# Editing a minibinder against ribosomal protein bS6

A tryptophan, the only one in the target sequence, stood on a strand at the binding site, among small aliphatic side chains, tyrosines and arginines. The target was bS6, a protein of the small subunit of the bacterial ribosome, and the binder was a helical minibinder of 94 residues.

Target sequence: MPNYELVVIYDPFLQDADYAAELERLKELISRRGGEVSNVDVWGRRRLAYPISKKLEGYYVVASFSGNIPGKDLADVQRTLRLNENVLRVMLTRMPEIKKSKAKKAEKPAKVEVETRSAGDAGAAAFGSAE

Starting binder: SKEEFLRLLNELKKIIEENENNEEILKRKAKRIIELIDRILEILGYDVEEIKKNPEKMEEQMDLIAVLAPKYAGFSMDKFIKYYKELYEEFLKQ

The two are predicted to dock like this:
């Protein structure tokens, strides 16, 4: 069963009650799309790799979930989060599987969003070759 | 495969930790470090060539690595990212 890591970076200046509400909405969003949330790591306020809108920090949440989820539904999770004014970044990644290679039609949904082709732009720049 | 992801991430860890207190060496090794990150991203299913075309996606992928490194291999990318931003800014000035 495919496993996913979803990194959501929220505005660092929300109240504790707002973060609690966002966490519940995040879990419900994932579950509504067929994901089974196994873990939610709240890293809290942490320095961004690169500033966003002059903010130097973000509130990092990492949700781990699994499921045979169609790529369209994975894209909808990302789009919903990107429309959320309290969200600075969204990164959804399908994690590779251990030694169990099963080529199935169900993997097409996970493969469809290999690059997370949602409105988050498949044309993203990569690190490297800055030389 | 997860084995290759972890192997590459641990290879990255070795380079980062061996040089964590030496800004100049990390900057000189930036090309190799980025090559490892690119390979890791490819295993995770990202289109590295598309990422290279969009600075905002590159920034997102650095945040992704900053999360995955401590989570899956127990090391921090934060110092390298800081130094690499200086190099990247110089690249933009060409």
């Amino acid at each position: 069963m495919p496993n996913y890591e979803l990194v959501v970076i929220y505005d660092p200046f929300l109240q504790d009650a707002d973060y609690a509400a966002e966490l519940e909405r995040l879990k419900e969003l994932i579950s509504r799309r067929g994901g089974e949330v196994s873990n939610v790591d709240v890293w809290g306020r942490r320095r961004l790799a690169y500033p966003i809108s002059k903010k130097l920090e973000g509130y990092y949440v990492v949700a781990s979930f699994s499921g045979n989820i169609p790529g369209k539904d994975l894209a909808d999770v990302q789009r919903t989060l990107r429309l959320n004014e309290n969200v600075l970044r969204v990164m959804l990644t399908r994690m590779p599987e251990i030694k169990k290679s099963k080529a199935k039609k169900a993997e097409k949904p996970a493969k469809v969003e290999v690059e997370t082709r949602s409105a988050g732009d498949a044309g993203a720049a990569a690190f490297g070759s800055a030389e | 495969s997860k084995e290759e992801f972890l192997r590459l991430l641990n290879e990255l860890k070795k380079i980062i930790e061996e040089n964590e207190n030496n800004e100049e060496i990390l900057k000189r090794k930036a090309k190799r470090i980025i090559e490892l990150i690119d390979r890791i991203l490819e295993i995770l299913g990202y289109d590295v060539e598309e990422i290279k075309k969009n600075p905002e996606k590159m920034e997102e992928q650095m945040d992704l690595i900053a999360v995955l490194a401590p989570k899956y291999a127990g090391f921090s990318m934060d110092k390298f990212i800081k130094y690499y931003k200086e190099l990247y800014e110089e690249f933009l000035k060409q």

All structures and effects described here came from computational prediction and assessment of the interface, and none was measured.

At the start, the binder's fourth helix lay across the target's strands, including that tryptophan, Trp43. Its first two helices met the target's stretch from Thr93 to Lys99, and its fifth reached Arg46, Ala49 and Tyr50. Each step changed one binder residue in the reference, meaning the best design so far.

## Lysine 2 to tyrosine

Lys2, in the first helix, lay against the target's Pro96, Glu97 and Ile98 and shared a backbone hydrogen bond with Glu97. Once tyrosine was in the sequence, predicted affinity was higher, and this design became the reference.

Tyr2 kept the backbone bond and rested on Pro96 and Ile98, whose nonpolar surfaces probably suited a ring better than a flexible, charged chain. The pose also shifted, drawing the binder's Phe5 off Pro96.

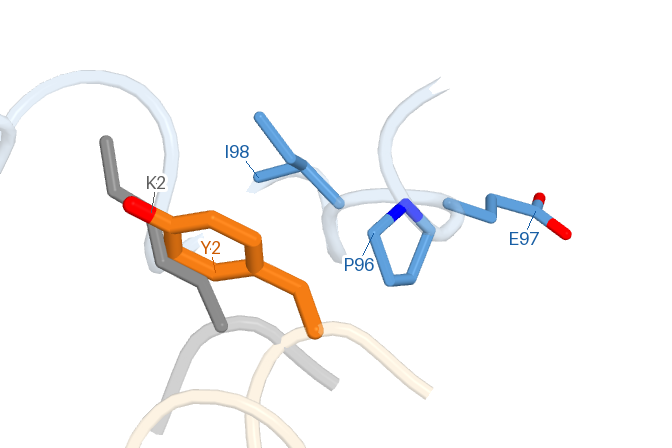
Lysine 2 to tyrosine beside Pro96, Glu97 and Ile98, with the old side chain gray, the new one orange and target residues blue, as in every close-up. Throughout, dashed lines are the polar contacts of just the one model drawn; a bond that most other predictions lack is treated as absent in the text.

## Aspartate 63 to methionine

Asp63, in the fourth helix, touched the target's Ile9, Ala49 and Met91, hydrogen-bonded to Tyr60 and the Ala49 backbone, and formed a salt bridge with Arg89. As for methionine here, it was predicted to bind more loosely, and the aspartate stayed.

In a shifted pose, Met63 contacted Leu48, Ala49 and Met91 but made none of the polar bonds. Nonpolar contact apparently could not replace a carboxylate so well matched to its neighbors.

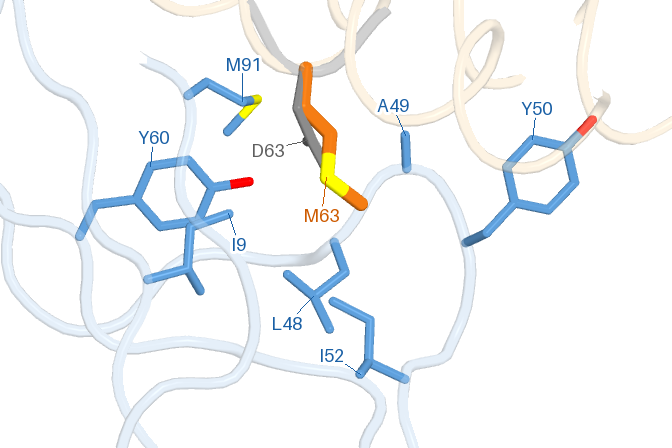
Aspartate 63 to methionine near the target's Leu48, Ala49, Tyr60 and Met91, with the old binder overlaid on the new pose.

## Alanine 66 to tyrosine

Ala66, a turn further along, only grazed the target's Trp43 and Arg46. For tyrosine, the model expected binding to fall, so the edit was dropped.

Tyr66 hydrogen-bonded to Arg46 and leaned on Ala49 and Tyr60. These additions did not explain the loss, though the ring may have been awkward to accommodate.

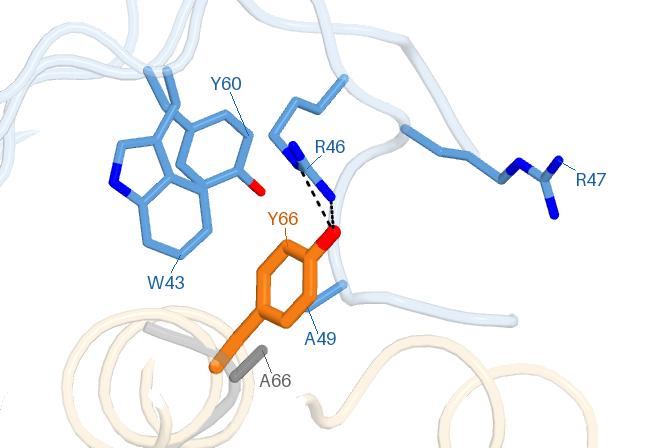
Alanine 66 to tyrosine among the target's Trp43, Arg46, Ala49 and Tyr60, with the old binder overlaid on the new pose.

## Glutamate 3 to glutamine

In the reference, Glu3 of the first helix just brushed the target's Lys99. Where glutamine replaced it, computed affinity was roughly preserved, and the reference stood.

Gln3 made no lasting contact with the target, suggesting that the charge had contributed little.

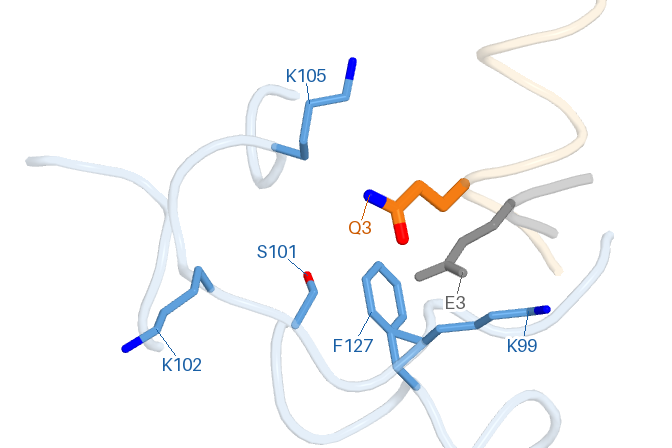
Glutamate 3 to glutamine near the target's Lys99, Ser101 and Lys102.

## Aspartate 63 to tryptophan

This edit again removed the carboxylate that linked the target's Ala49 backbone, Tyr60 and Arg89. Given tryptophan, the binder was predicted to bind far worse, and Asp63 was retained.

Trp63 touched only Met91. The pose moved, breaking the salt bridge from the binder's Glu59 to Arg89 and lifting its Ile81 off Ala49. Both replacements forfeited the polar bonds, and the rigid indole probably added a problem of fit.

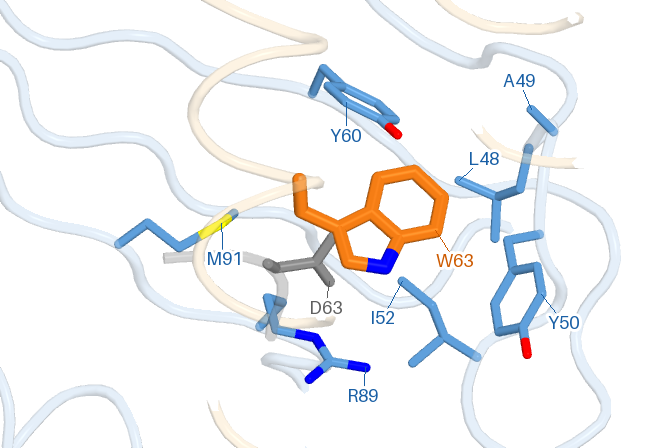
Aspartate 63 to tryptophan near the target's Ala49, Tyr60, Arg89 and Met91.

## Leucine 44 to glutamine

Leu44, in the second helix, nestled against the target's Thr93, Met95 and Pro96. Edited to carry glutamine, the binder was expected to bind much less strongly, and the leucine stayed.

Gln44 hydrogen-bonded to Thr93 but gave up the nonpolar contacts. The binder's Tyr46 lost its own bond to Thr93, and its Val67 left Val62. An amide was presumably a poor cover for this largely hydrophobic patch.

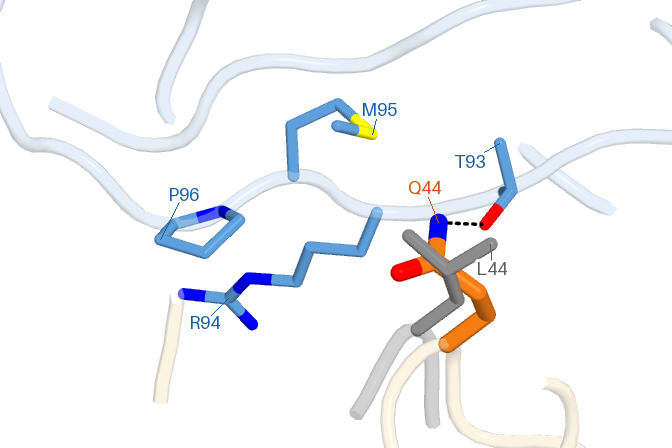
Leucine 44 to glutamine beside the target's Thr93, Met95 and Pro96.

## Glutamate 3 to leucine

Glu3 still had only its marginal contact with the target's Lys99. With leucine in the sequence, predicted affinity was essentially unchanged, and the edit was not kept.

Like glutamine, leucine found no stable partner. The position seemed too peripheral for its chemistry to matter much.

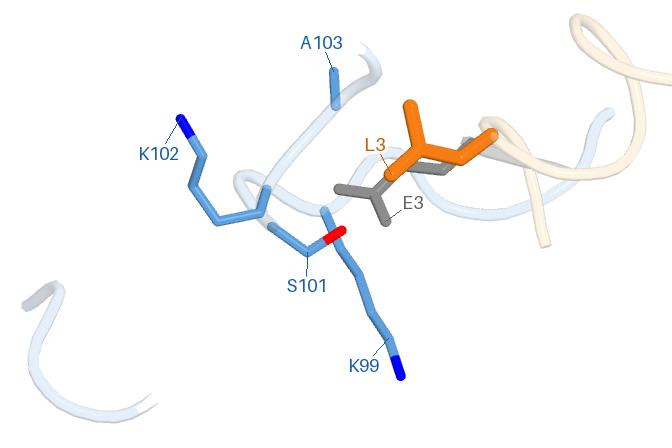
Glutamate 3 to leucine near the target's Lys99, Ser101 and Lys102.

## Lysine 71 to tyrosine

Lys71, in the fourth helix, lay along the target's Glu5, formed salt bridges with Glu5 and Asp41, and hydrogen-bonded to Ser64. The tyrosine variant was predicted to bind much more loosely and was set aside.

Tyr71 hydrogen-bonded to Asn39 and touched Asp41, Trp43, Val62 and Lys105, while the shifted binder lost contact between its Ile43 and Pro96 and between its Val67 and Val62. This acidic corner of the target seemed to need a positive charge.

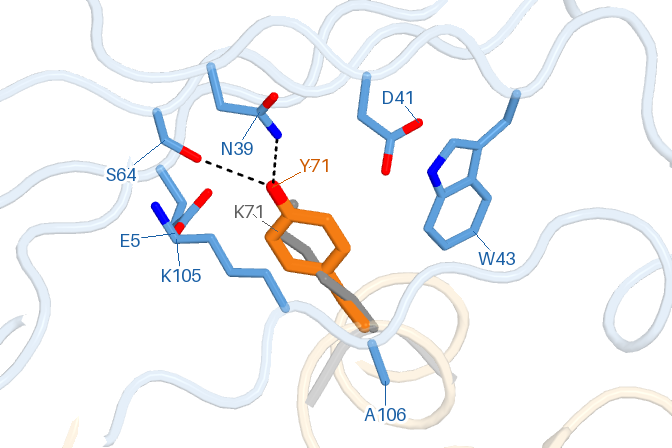
Lysine 71 to tyrosine near the target's Glu5, Asn39, Asp41, Trp43 and Ser64, with the old binder overlaid on the new pose.

## Phenylalanine 5 to tyrosine

Phe5, in the first helix, rested on the target's Met95. For tyrosine, the model expected binding to hold about level, and the phenylalanine remained.

Tyr5 reached both Met95 and Pro96 in a shifted pose. Either ring appeared adequate, and the hydroxyl found no hydrogen bond to the target.

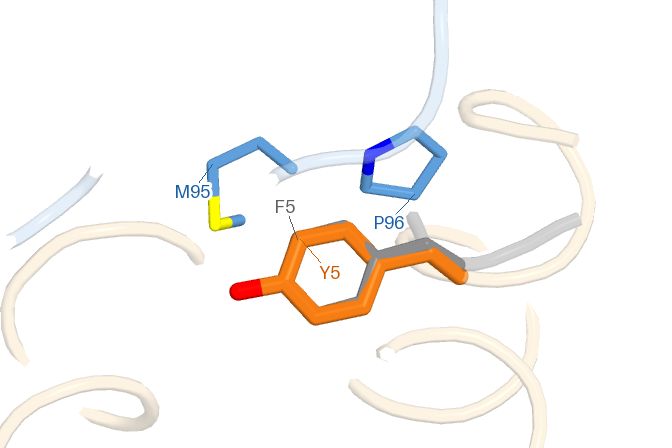
Phenylalanine 5 to tyrosine beside the target's Met95 and Pro96.

## Lysine 57 to leucine

Lys57, early in the fourth helix, had no persistent target contact in the reference. Where leucine took its place, predicted affinity climbed, and this design became the reference.

Leu57 made no steady contact either. Elsewhere, the binder's Lys85 gained a backbone hydrogen bond with Tyr50, and its Glu59 lost the salt bridge to Arg89. The benefit was probably indirect, and the contacts did not establish its cause.

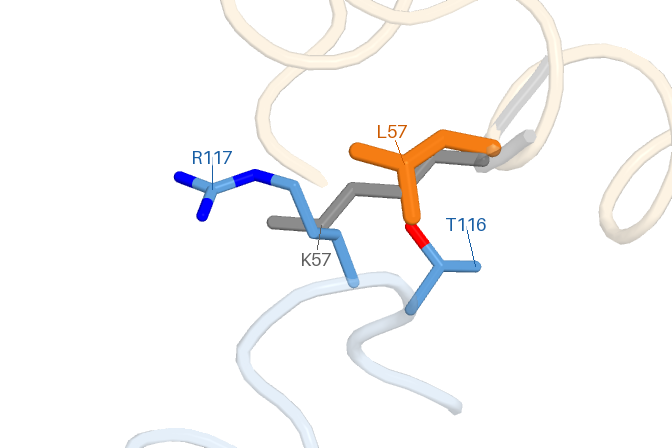
Lysine 57 to leucine with the target's Thr116 and Arg117, the old binder overlaid on the new pose.

## Glutamate 59 to aspartate

Glu59, in the fourth helix, now lay against the target's Tyr50. Given the shorter aspartate, the binder was predicted to bind worse, so glutamate was kept.

Asp59 still touched Tyr50 and even formed a salt bridge with Arg89. The contacts left the decline unexplained, but that ion pair was evidently no guarantee of improvement.

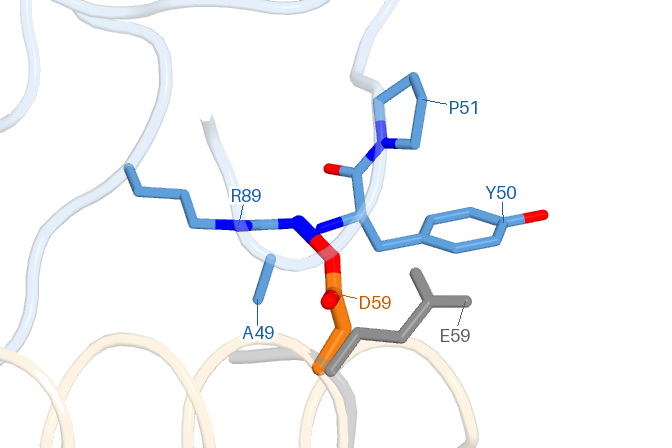
Glutamate 59 to aspartate near the target's Tyr50 and Arg89.

## Lysine 71 to aspartate

In this reference, Lys71 paired with the target's Glu5 and hydrogen-bonded to Ser64. Edited to aspartate, the binder was expected to bind far less strongly, and the lysine stayed.

The variant could not be placed on the target with confidence, so its contacts were unknown. A carboxylate facing Glu5 would plausibly be repelled, and, like tyrosine, it could not supply the positive charge.

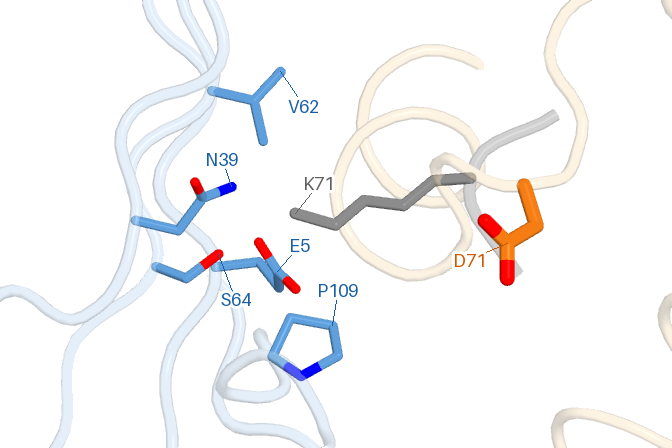
Lysine 71 to aspartate with the target's Glu5, Asn39, Val62 and Ser64.

## Glutamine 61 to asparagine

Gln61 belonged to the fourth helix but did not consistently touch the target. Once asparagine was in the sequence, computed affinity was about the same, and the reference was left alone.

Asn61 was equally unengaged, so shortening the amide probably altered little at the interface.

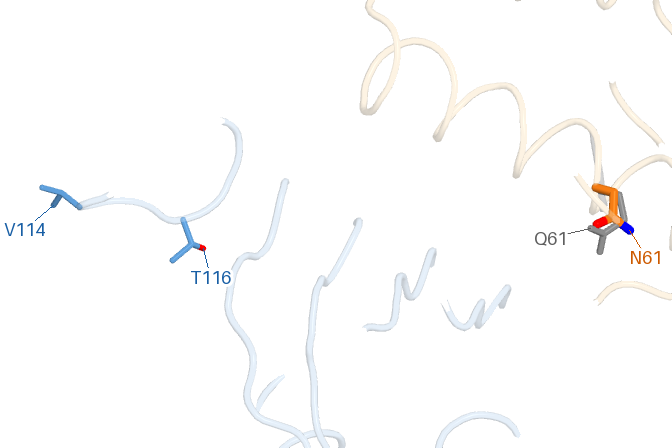
Glutamine 61 to asparagine with the target's Val114 and Thr116.

## Isoleucine 43 to tyrosine

The binder's Ile43, in the second helix, sat against the target's Pro96. With tyrosine there, the prediction was for looser binding, and the edit was discarded.

Tyr43 held no steady contact, the pose moved, and the backbone bond between the binder's Lys85 and Tyr50 disappeared. The proline seemed better served from this side by a compact aliphatic residue.

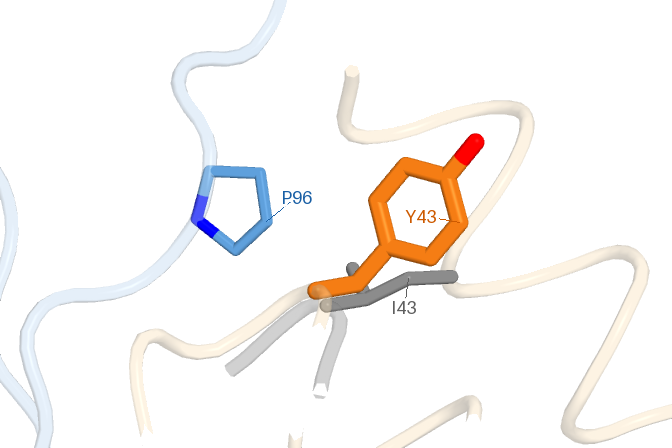
Isoleucine 43 to tyrosine near the target's Pro96.

## Lysine 85 to isoleucine

Lys85, in the fifth helix, lay along the target's Tyr50 and shared a backbone hydrogen bond with it. For isoleucine, the model expected binding to fall sharply, and the lysine was retained.

Ile85 lost hold of the target, and in the shifted pose the binder's Met62 also left Tyr50, although its Glu59 regained Arg89. The short, branched chain probably could not reach the ring as lysine had.

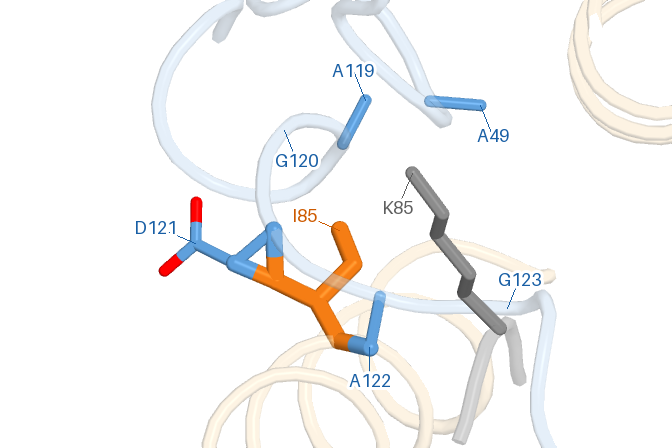
Lysine 85 to isoleucine with the target's Ala49 and Ala119 to Gly123, the old binder overlaid on the new pose.

## Lysine 85 to proline

The same lysine, with its contact and hydrogen bond to the target's Tyr50, was next exchanged for proline. Where that edit was made, predicted affinity slipped, and Lys85 again stayed.

Pro85 touched Tyr50 without the hydrogen bond, and the pose shifted. Keeping that contact may explain why it fared less badly than isoleucine, though proline lacks lysine's reach and can distort a helix.

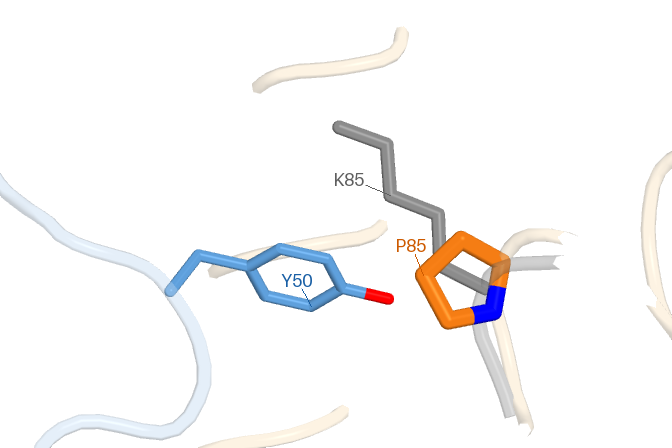
Lysine 85 to proline beside the target's Tyr50.

## Tyrosine 72 to phenylalanine

Tyr72, in the fourth helix, touched the target's Glu5 and Met95 and hydrogen-bonded to Glu5. Given phenylalanine, the binder was predicted to bind worse, so the tyrosine remained.

Phe72 kept the ring contacts without the hydrogen bond, and as the pose shifted, the binder's Lys71 lost Ser64. The hydroxyl therefore seemed to help secure the polar cluster around Glu5.

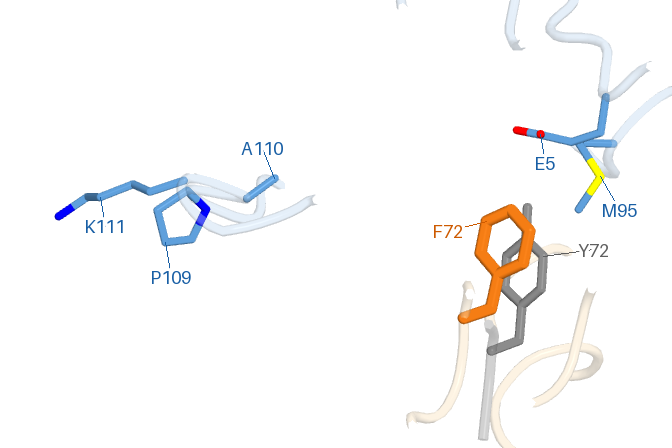
Tyrosine 72 to phenylalanine near the target's Glu5 and Met95.

## Proline 70 to glutamate

Pro70, within the fourth helix, rested on the target's Trp43. Edited to carry glutamate, the binder was expected to bind more strongly, and this design became the reference.

Glu70 kept the Trp43 contact and formed a salt bridge with Arg46, which the binder's Asp78 released. The pose shifted, bringing the binder's Met62 to Ala49, Leu68 to Glu5 and Lys71 to Trp43, while its Val67 left Val62 and its Lys85 lost the backbone bond to Tyr50. Glutamate probably suited the neighboring indole and arginine, and removing proline may also have eased the helix.

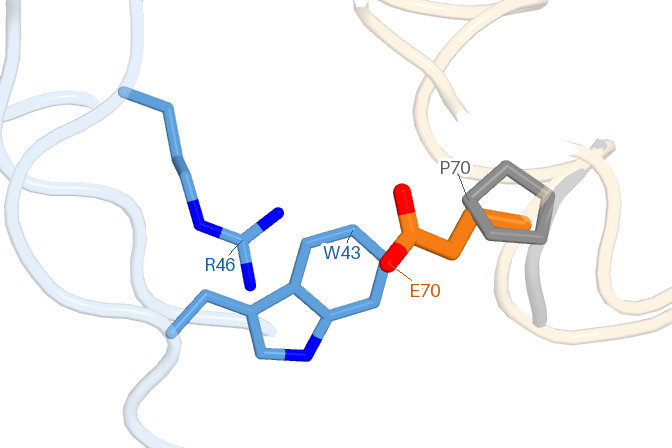
Proline 70 to glutamate beside the target's Trp43 and Arg46.

## The resulting design

The best design combined lysine 2 to tyrosine, lysine 57 to leucine and proline 70 to glutamate. It was predicted to bind far better than the starting binder, with a confidently modelled interface.

Final binder: SYEEFLRLLNELKKIIEENENNEEILKRKAKRIIELIDRILEILGYDVEEIKKNPELMEEQMDLIAVLAEKYAGFSMDKFIKYYKELYEEFLKQ

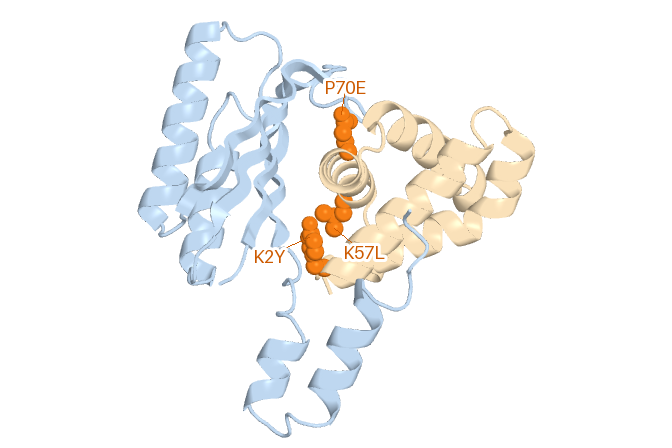
The whole final complex, with the target pale blue, the binder pale orange and the side chains that differ from the start as orange spheres.

## What the target wanted from a binder

The predictions favored a fourth helix that matched the target's polar groups: aspartate at 63 for Arg89, Tyr60 and the Ala49 backbone, glutamate at 70 for Trp43 and Arg46, and lysine at 71 with tyrosine at 72 for Glu5. Between them, the binder's Val67, never varied, covered Val7, Trp43 and Tyr60.

Along the target's Thr93 to Ile98, they favored nonpolar contact, from tyrosine at binder position 2, either aromatic tried at 5, isoleucine at 43 and leucine at 44. Beside the target's Tyr50, the long chains of Glu59 and Lys85 were preferred. Leucine at 57 helped for unclear reasons, while positions 3 and 61 tolerated the edits tried.

The predictions argued most strongly against removing the positive charge at 71 and against tryptophan at 63, glutamine at 44 or isoleucine at 85. Methionine at 63 and tyrosine at 43 or 66 were also disfavored, and an added hydrogen bond or salt bridge did not by itself make a better design.